Substitutions in a minibinder against an acyl carrier protein

The target is an acyl carrier protein from Sandarakinorhabdus. Its site is a mostly helical surface with adjoining loops, where nonpolar side chains lie among polar and acidic ones.

Target sequence: MTLIDQIRDVFLTELGIPEEEFAPTLAYGAIPEWDSASHMVIVTALEERFGIMFESDELVELSTVARIEEALKAKGVEDGGAA

Starting binder, 77 residues: MSLEEKLEKMESRFLKKAKKYDPPFDKYFKNLVDDDDDFDDDDDDDFNKDFEDILADLLEEFREYRRLKRLLAKLQQ

Folding the sequences together gives this model.
Amino acid sequence: MTLIDQIRDVFLTELGIPEEEFAPTLAYGAIPEWDSASHMVIVTALEERFGIMFESDELVELSTVARIEEALKAKGVEDGGAA
Amino acid sequence: MSLEEKLEKMESRFLKKAKKYDPPFDKYFKNLVDDDDDFDDDDDDDFNKDFEDILADLLEEFREYRRLKRLLAKLQQ
Repeated sequence: MTLIDQIRDVFLTELGIPEEEFAPTLAYGAIPEWDSASHMVIVTALEERFGIMFESDELVELSTVARIEEALKAKGVEDGGAA
Repeated sequence: MSLEEKLEKMESRFLKKAKKYDPPFDKYFKNLVDDDDDFDDDDDDDFNKDFEDILADLLEEFREYRRLKRLLAKLQQ
């Protein structure tokens, strides 16, 4: 699975949204399912899935799926599940 | 009180706490997505610092909540 596929799995699982609502351009607040509470659910779910821990100054940048992917790559998470 | 009831109360309390911050989350993250903003350079610097503190607090609380949720799942097996 690619990194984006794994991020999609977290979003679909935790937000309960259909596949067509997920895209790398999906942003906080673009759908009602992604709000302040579910933002924290997503972040902690990503931490558990990839075995990482976000710092608070990293959280302020996680406004879109694309930015989340970039943040994970910056922490050493790679495509192909080599994390 | 059972562990399941305790976790449900903790979840409700944490979600209510996070929900109170929907307005500052909207303000901050919508600014990040939209890079063309009308605000002057004397924008509210204290708001950005407060938002970072809010995220840090929520992060710690949600990590504890998820740990307890996993513990409950193990105990129910």

All structures and binding effects described here are computed predictions, and none is measured.

The binder's first helix lies against target Y28, S36, H39 and S63. Its second covers target M40, L59 and V60 and reaches E47 and E48. Each variant is built on the leading design at that point, called the template, and compared with it. Substitutions always refer to the binder.

D36→G/A73→K leaves predicted affinity essentially unchanged. Position 36 is in a loop and 73 is in the second helix. Neither keeps a lasting contact with the target before or after, which probably explains the indifference. The starting design remains the template.

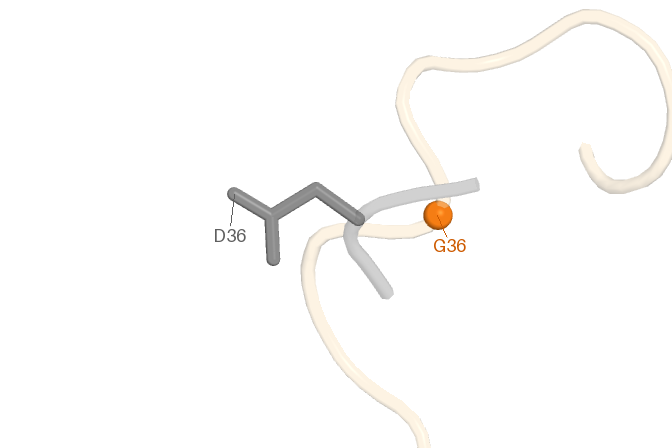
D36→G, with the old side chain gray and the new orange; target residues, blue in close-ups, are too distant to appear here. These views use one predicted model apiece and draw its polar contacts as dashes; the discussion ignores those that don't recur across predictions.

F14→V/F51→M is predicted to strengthen binding and becomes the template. Position 14, in the first helix, stays out of the interface, while in the second helix methionine takes over the ring's contact with target V60. Binder K19, K30 and V33 gain contacts with target A37, G29 and S63, respectively. Shedding aromatic bulk may let the helices settle differently, but the two contributions cannot be separated.

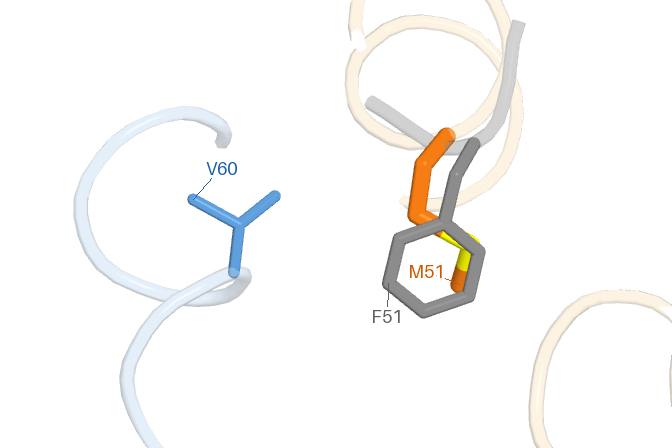
F51→M beside target V60.

With D22→E/F25→M, predicted affinity rises, and both first-helix substitutions are carried forward. The longer glutamate keeps the hydrogen bonds to target S36 and its backbone and now also rests against that serine, although it remains near the like charge of target D35. Methionine retains the ring's contacts with target Y28, S36 and H39 but gives up M40. Binder A18 also nestles against target S36, so a closer fit there may outweigh the lost salt bridge between binder K19 and target D35.

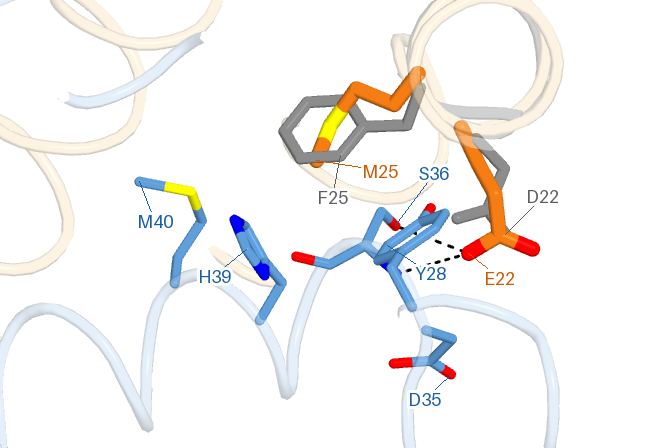
F25→M and D22→E with target Y28, D35, S36, H39 and M40.

K19→R/L32→Q/L58→R is expected to be a much weaker binder and is dropped. Position 19 only grazes target S36 either way, and glutamine loses leucine's contact with target S63. Arginine at 58, in the second helix, still meets target M40. Placing a charge against that nonpolar side chain could be costly, though this variant does not isolate it.

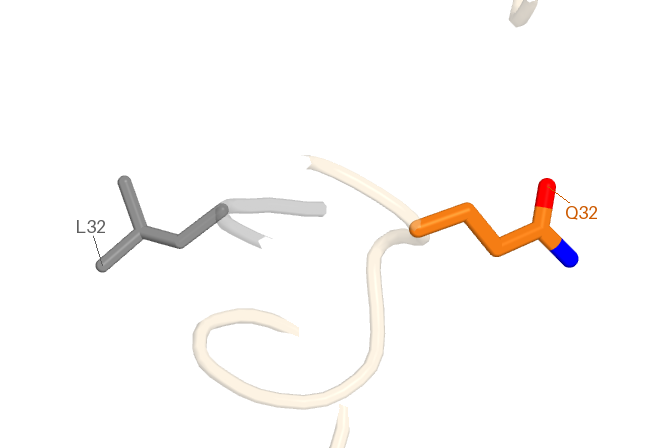
L32→Q, with the old binder laid onto the new pose and no target residue near enough to draw.

A18→Q/E22→N/L58→I is predicted to destabilize the complex greatly, so the template stands. Glutamine trades alanine's backbone hydrogen bond with target S36 for a bond to the backbone of target A37. Asparagine still bonds to target S36 but no longer packs against it, while isoleucine stays on target M40. Binder M25 and D26 both lose packing with target Y28, suggesting that the first helix shifts.

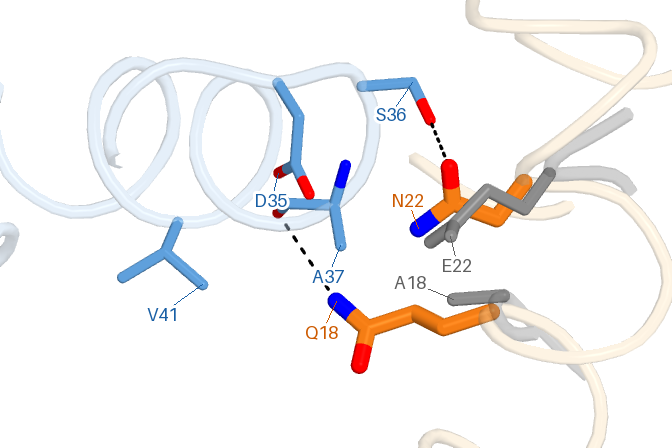
E22→N and A18→Q near target D35, S36, A37 and V41, with the old binder laid onto the new pose.

Predicted affinity falls with N48→G/R63→A, and neither second-helix substitution is kept. Arginine at 63 forms a salt bridge with target E47, lies against M53 and donates a hydrogen bond to the backbone of F54. Alanine does none of this and merely brushes target T44. Position 48 hardly reaches target V60 in either form, but glycine could add a cost by loosening the helix.

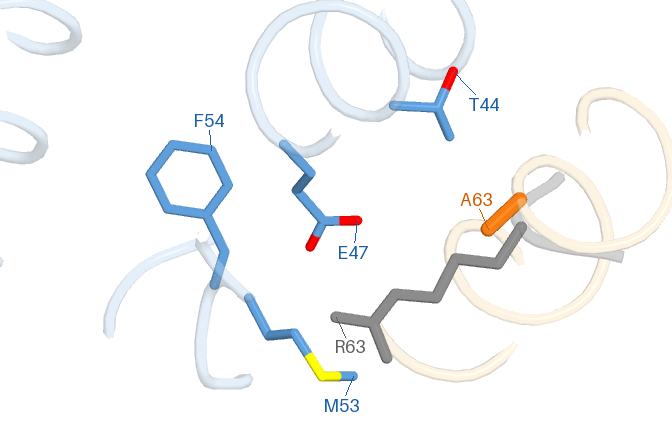
R63→A with target T44, E47, M53 and F54.

N48→K/E52→A/A56→M is predicted to stabilize the complex and becomes the template. Lysine reaches across target V60 to form a salt bridge with E61. Alanine at 52 keeps only the contact with target S56, removing a negative charge from beside target D57. Methionine lies against target E55, S56 and L59, where alanine made scant contact. Better charge matching and fuller packing along the second helix plausibly both help.

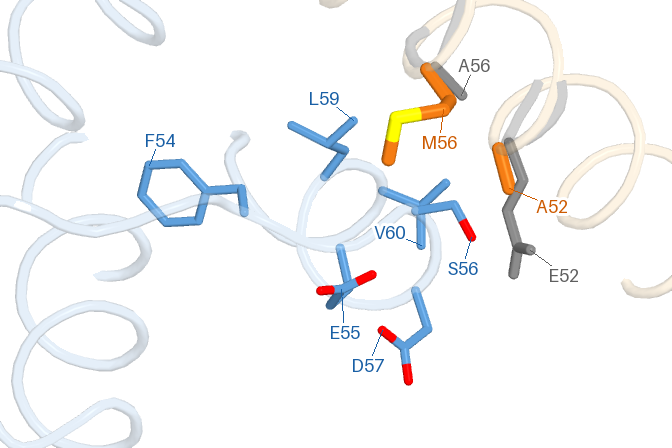
E52→A and A56→M with target F54, E55, S56, D57, L59 and V60.

E22→H/M56→L/L59→Y is predicted to weaken binding sharply and is discarded. Histidine loses the bond to the backbone of target S36, binder A18 comes away from the target, and leucine at 56 gives up most of methionine's packing. Tyrosine adds hydrogen bonds to target H39 and the backbone of M40, but its bulk may disturb how the binder sits. New hydrogen bonds do not guarantee a better design.

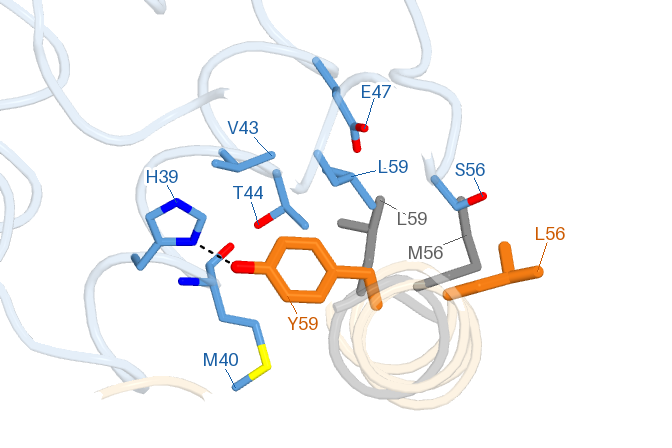
L59→Y and M56→L with target H39, M40, V43, T44, E47, S56 and L59.

D26→T/R70→K makes no appreciable difference to predicted affinity, and the template stays. Threonine loses aspartate's hydrogen bond to target Y28, but binder E22 picks one up, perhaps compensating. Lysine, late in the second helix, preserves arginine's packing and salt bridge with target E48, so either positive side chain appears to serve.

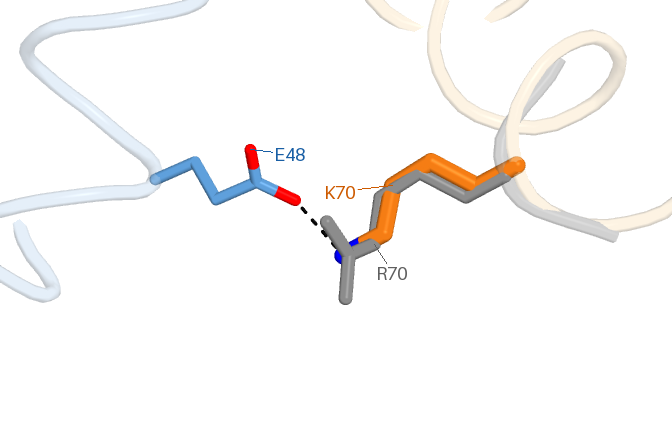
R70→K beside target E48.

D26→I/R63→F is expected to be a far weaker binder and is set aside. Its placement on the target is too uncertain for new contacts to be described. On chemistry alone, isoleucine cannot make aspartate's hydrogen bond to target Y28, and phenylalanine cannot replace arginine's polar links to target E47 and F54.

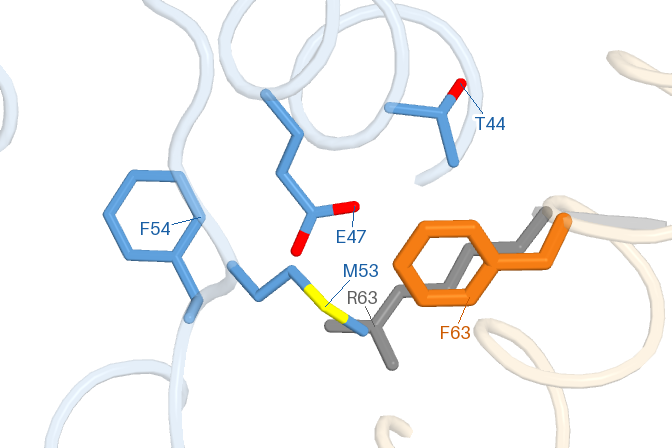
R63→F near target T44, E47, M53 and F54, with the variant laid onto the template's pose.

For L32→K/F62→M, predicted affinity falls, leaving the template in place. Lysine leaves target S63 for a salt bridge with E61, but also approaches the positive target R67. In the second helix, methionine keeps phenylalanine's contacts with target M40 and V41 and exchanges A37 for T44. Binder E22 loses its bond to the backbone of target S36. A flexible chain may cover this patch less well than a broad ring.

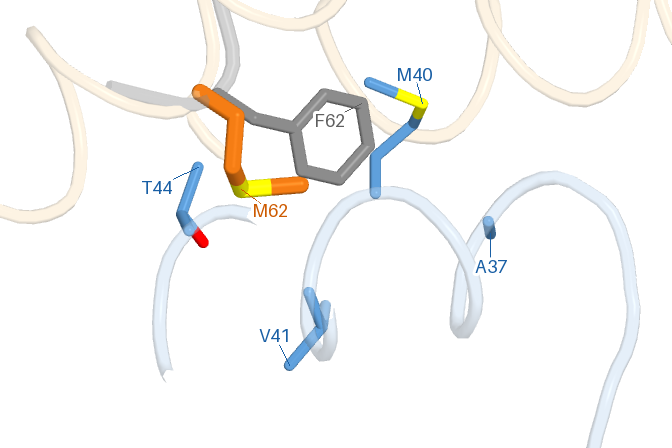
F62→M with target A37, M40, V41 and T44.

L15→M/L32→T/F62→H is predicted to destabilize the complex and is not adopted. Position 15 remains at the fringe near target A37, and threonine only skims target S63. Histidine retains target M40 but loses A37 and V41, suggesting that a smaller, polar ring is a poor match for these nonpolar residues.

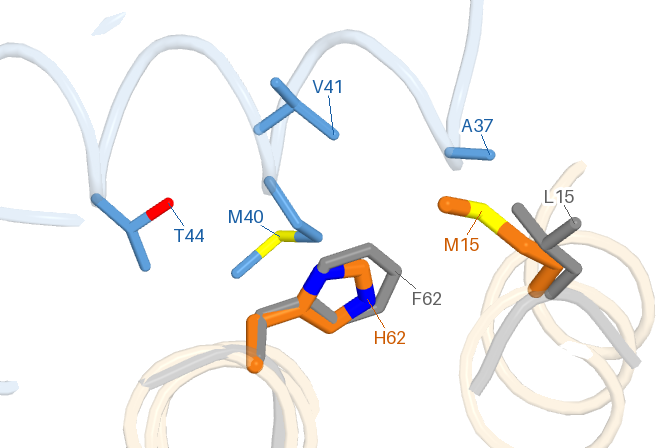
F62→H and L15→M with target A37, M40, V41 and T44.

With E22→H/R63→E, predicted affinity falls steeply, and the template is retained. Histidine again lacks the bond to the backbone of target S36, and binder A18 again loses its hold on that serine. Glutamate at 63 forfeits arginine's contacts and sets a negative charge beside target E47, where repulsion is likely. Both helices are affected, so the loss cannot be assigned to either substitution.

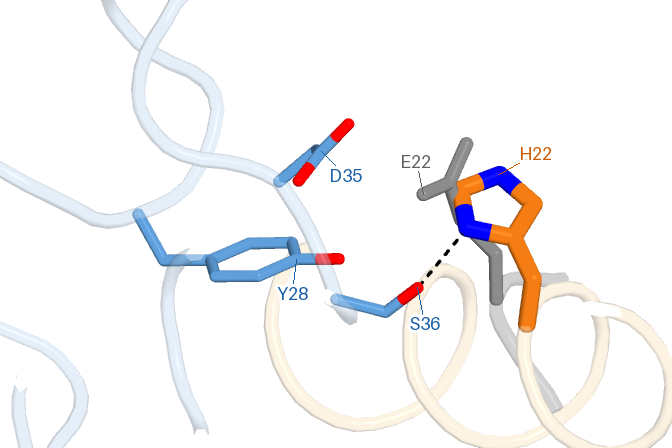
E22→H with target Y28, D35 and S36.

L15→M/D26→A/F62→I is predicted to weaken binding and is dropped. Methionine now rests on target A37, but alanine loses the hydrogen bond to target Y28, which binder E22 takes up. Isoleucine touches target M40 and T44 while leaving A37 and V41. Its short, branched shape may be another inadequate substitute for the phenyl ring.

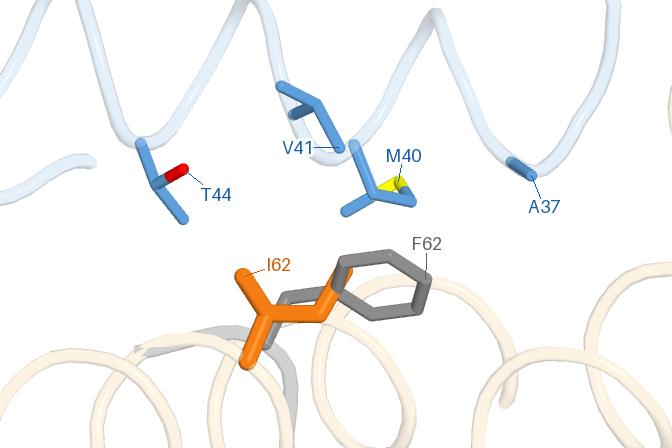
F62→I with target A37, M40, V41 and T44.

L55→W/L59→W is predicted to destabilize the complex severely and is not kept. Both second-helix tryptophans find partners: 55 adds target H39, and 59 exchanges target E47 for T44. Meanwhile, binder E22 loses its hydrogen bonds to target S36, and binder M51 leaves target V60. The large rings may prop open the middle of the interface at the expense of surrounding contacts.

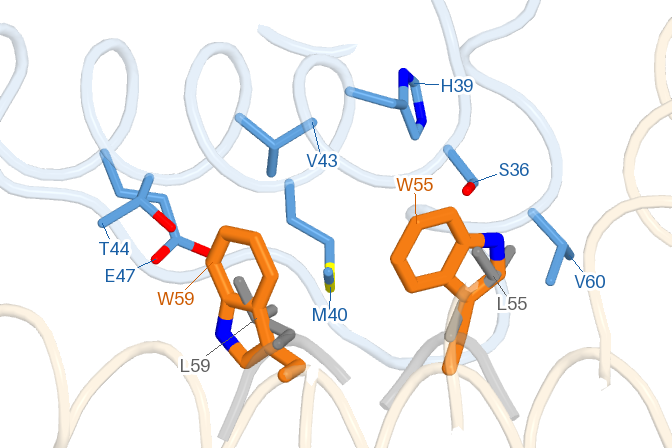
L59→W and L55→W with target S36, H39, M40, V43, T44, E47 and V60.

D26→L/L32→I/R66→L is expected to be a weaker binder, so the template holds. Leucine at 26 touches target Y28 without a hydrogen bond, and isoleucine at 32 makes only glancing contacts. At 66, in the second helix, leucine lies against target V41 and T44 but loses arginine's salt bridges to target E14 and E48. Nonpolar contact seems a poor exchange for charge pairing on this acidic edge.

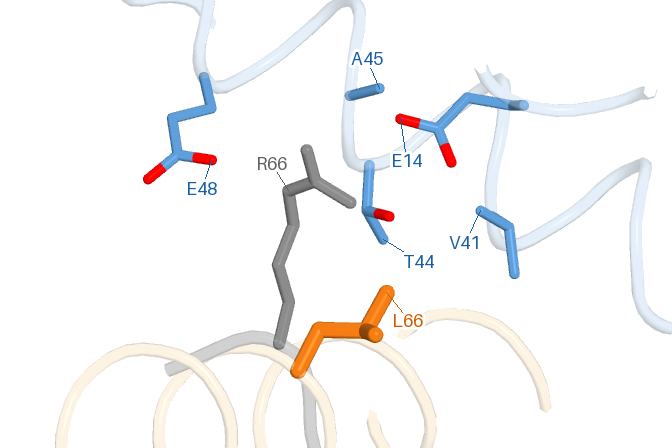
R66→L with target E14, V41, T44, A45 and E48.

Predicted affinity is about level for L32→K/R70→K, which does not replace the template. Lysine at 32 trades contact with target S63 for a salt bridge to E61, and lysine at 70 keeps the bridge to target E48. Tolerance of L32→K here hints that F62→M was the costlier part of their earlier pairing, though neither is tested alone.

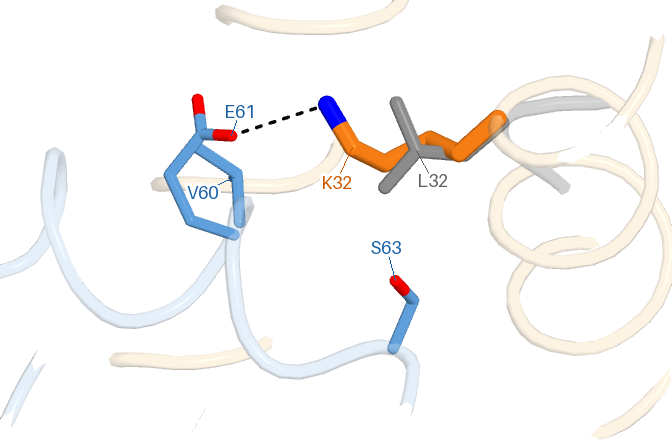
L32→K with target V60, E61 and S63.

L55→M/L59→F is predicted to weaken binding and is discarded. Methionine keeps target L59 but loses V60, while phenylalanine exchanges target E47 for T44. Binder M56 comes off target E55 and L59, and binder E22 loses a hydrogen bond to target S36. As with tyrosine and tryptophan, a ring at binder position 59 coincides with losses elsewhere, consistent with crowding.

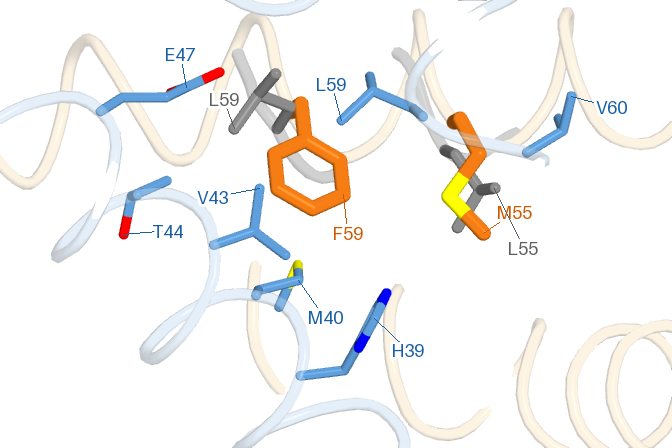
L59→F and L55→M with target H39, M40, V43, T44, E47, L59 and V60.

The best design overall carries F14→V/D22→E/F25→M/N48→K/F51→M/E52→A/A56→M. It is expected to be a far stronger binder than the starting design, and its interface is modelled with confidence.

Final sequence: MSLEEKLEKMESRVLKKAKKYEPPMDKYFKNLVDDDDDFDDDDDDDFKKDMADILMDLLEEFREYRRLKRLLAKLQQ

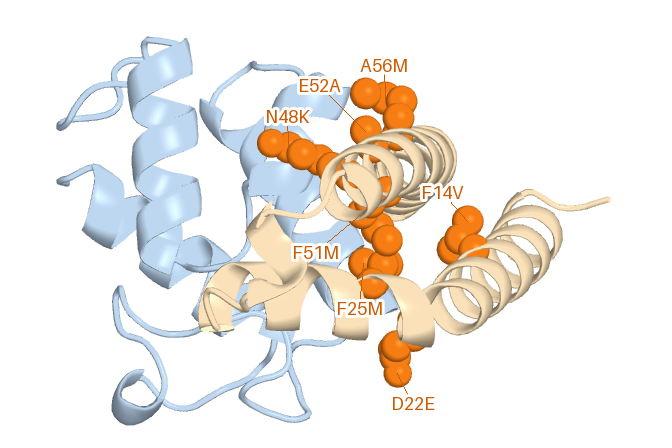
The final complex, with the target pale blue, the binder pale orange and side chains that differ from the start as orange spheres.

The predictions favor a closely fitted nonpolar center bordered by hydrogen bonds and positive charges, although preferences at single positions are inferred from grouped substitutions. On the binder's first helix, they favor a small A18 and a hydrogen-bonding E22 at target S36, with M25 and F29 against target Y28. On the second, they favor leucines at 55, 58 and 59 over target M40, V43, L59 and V60, methionines at 51 and 56, and phenylalanine at 62 across target A37, M40 and V41.

Around the acidic rim, the predictions favor binder K48 at target E61, binder R63 at target E47 and the F54 backbone, and binder R66 at target E14 and E48. Binder position 70 accepts arginine or lysine, and a small neutral residue suits 52. The changes they disfavor in the binder are aromatic bulk at 59, a charge at 58, histidine or asparagine at 22, replacement of the phenyl ring at 62, and removal of arginine from 63 or 66.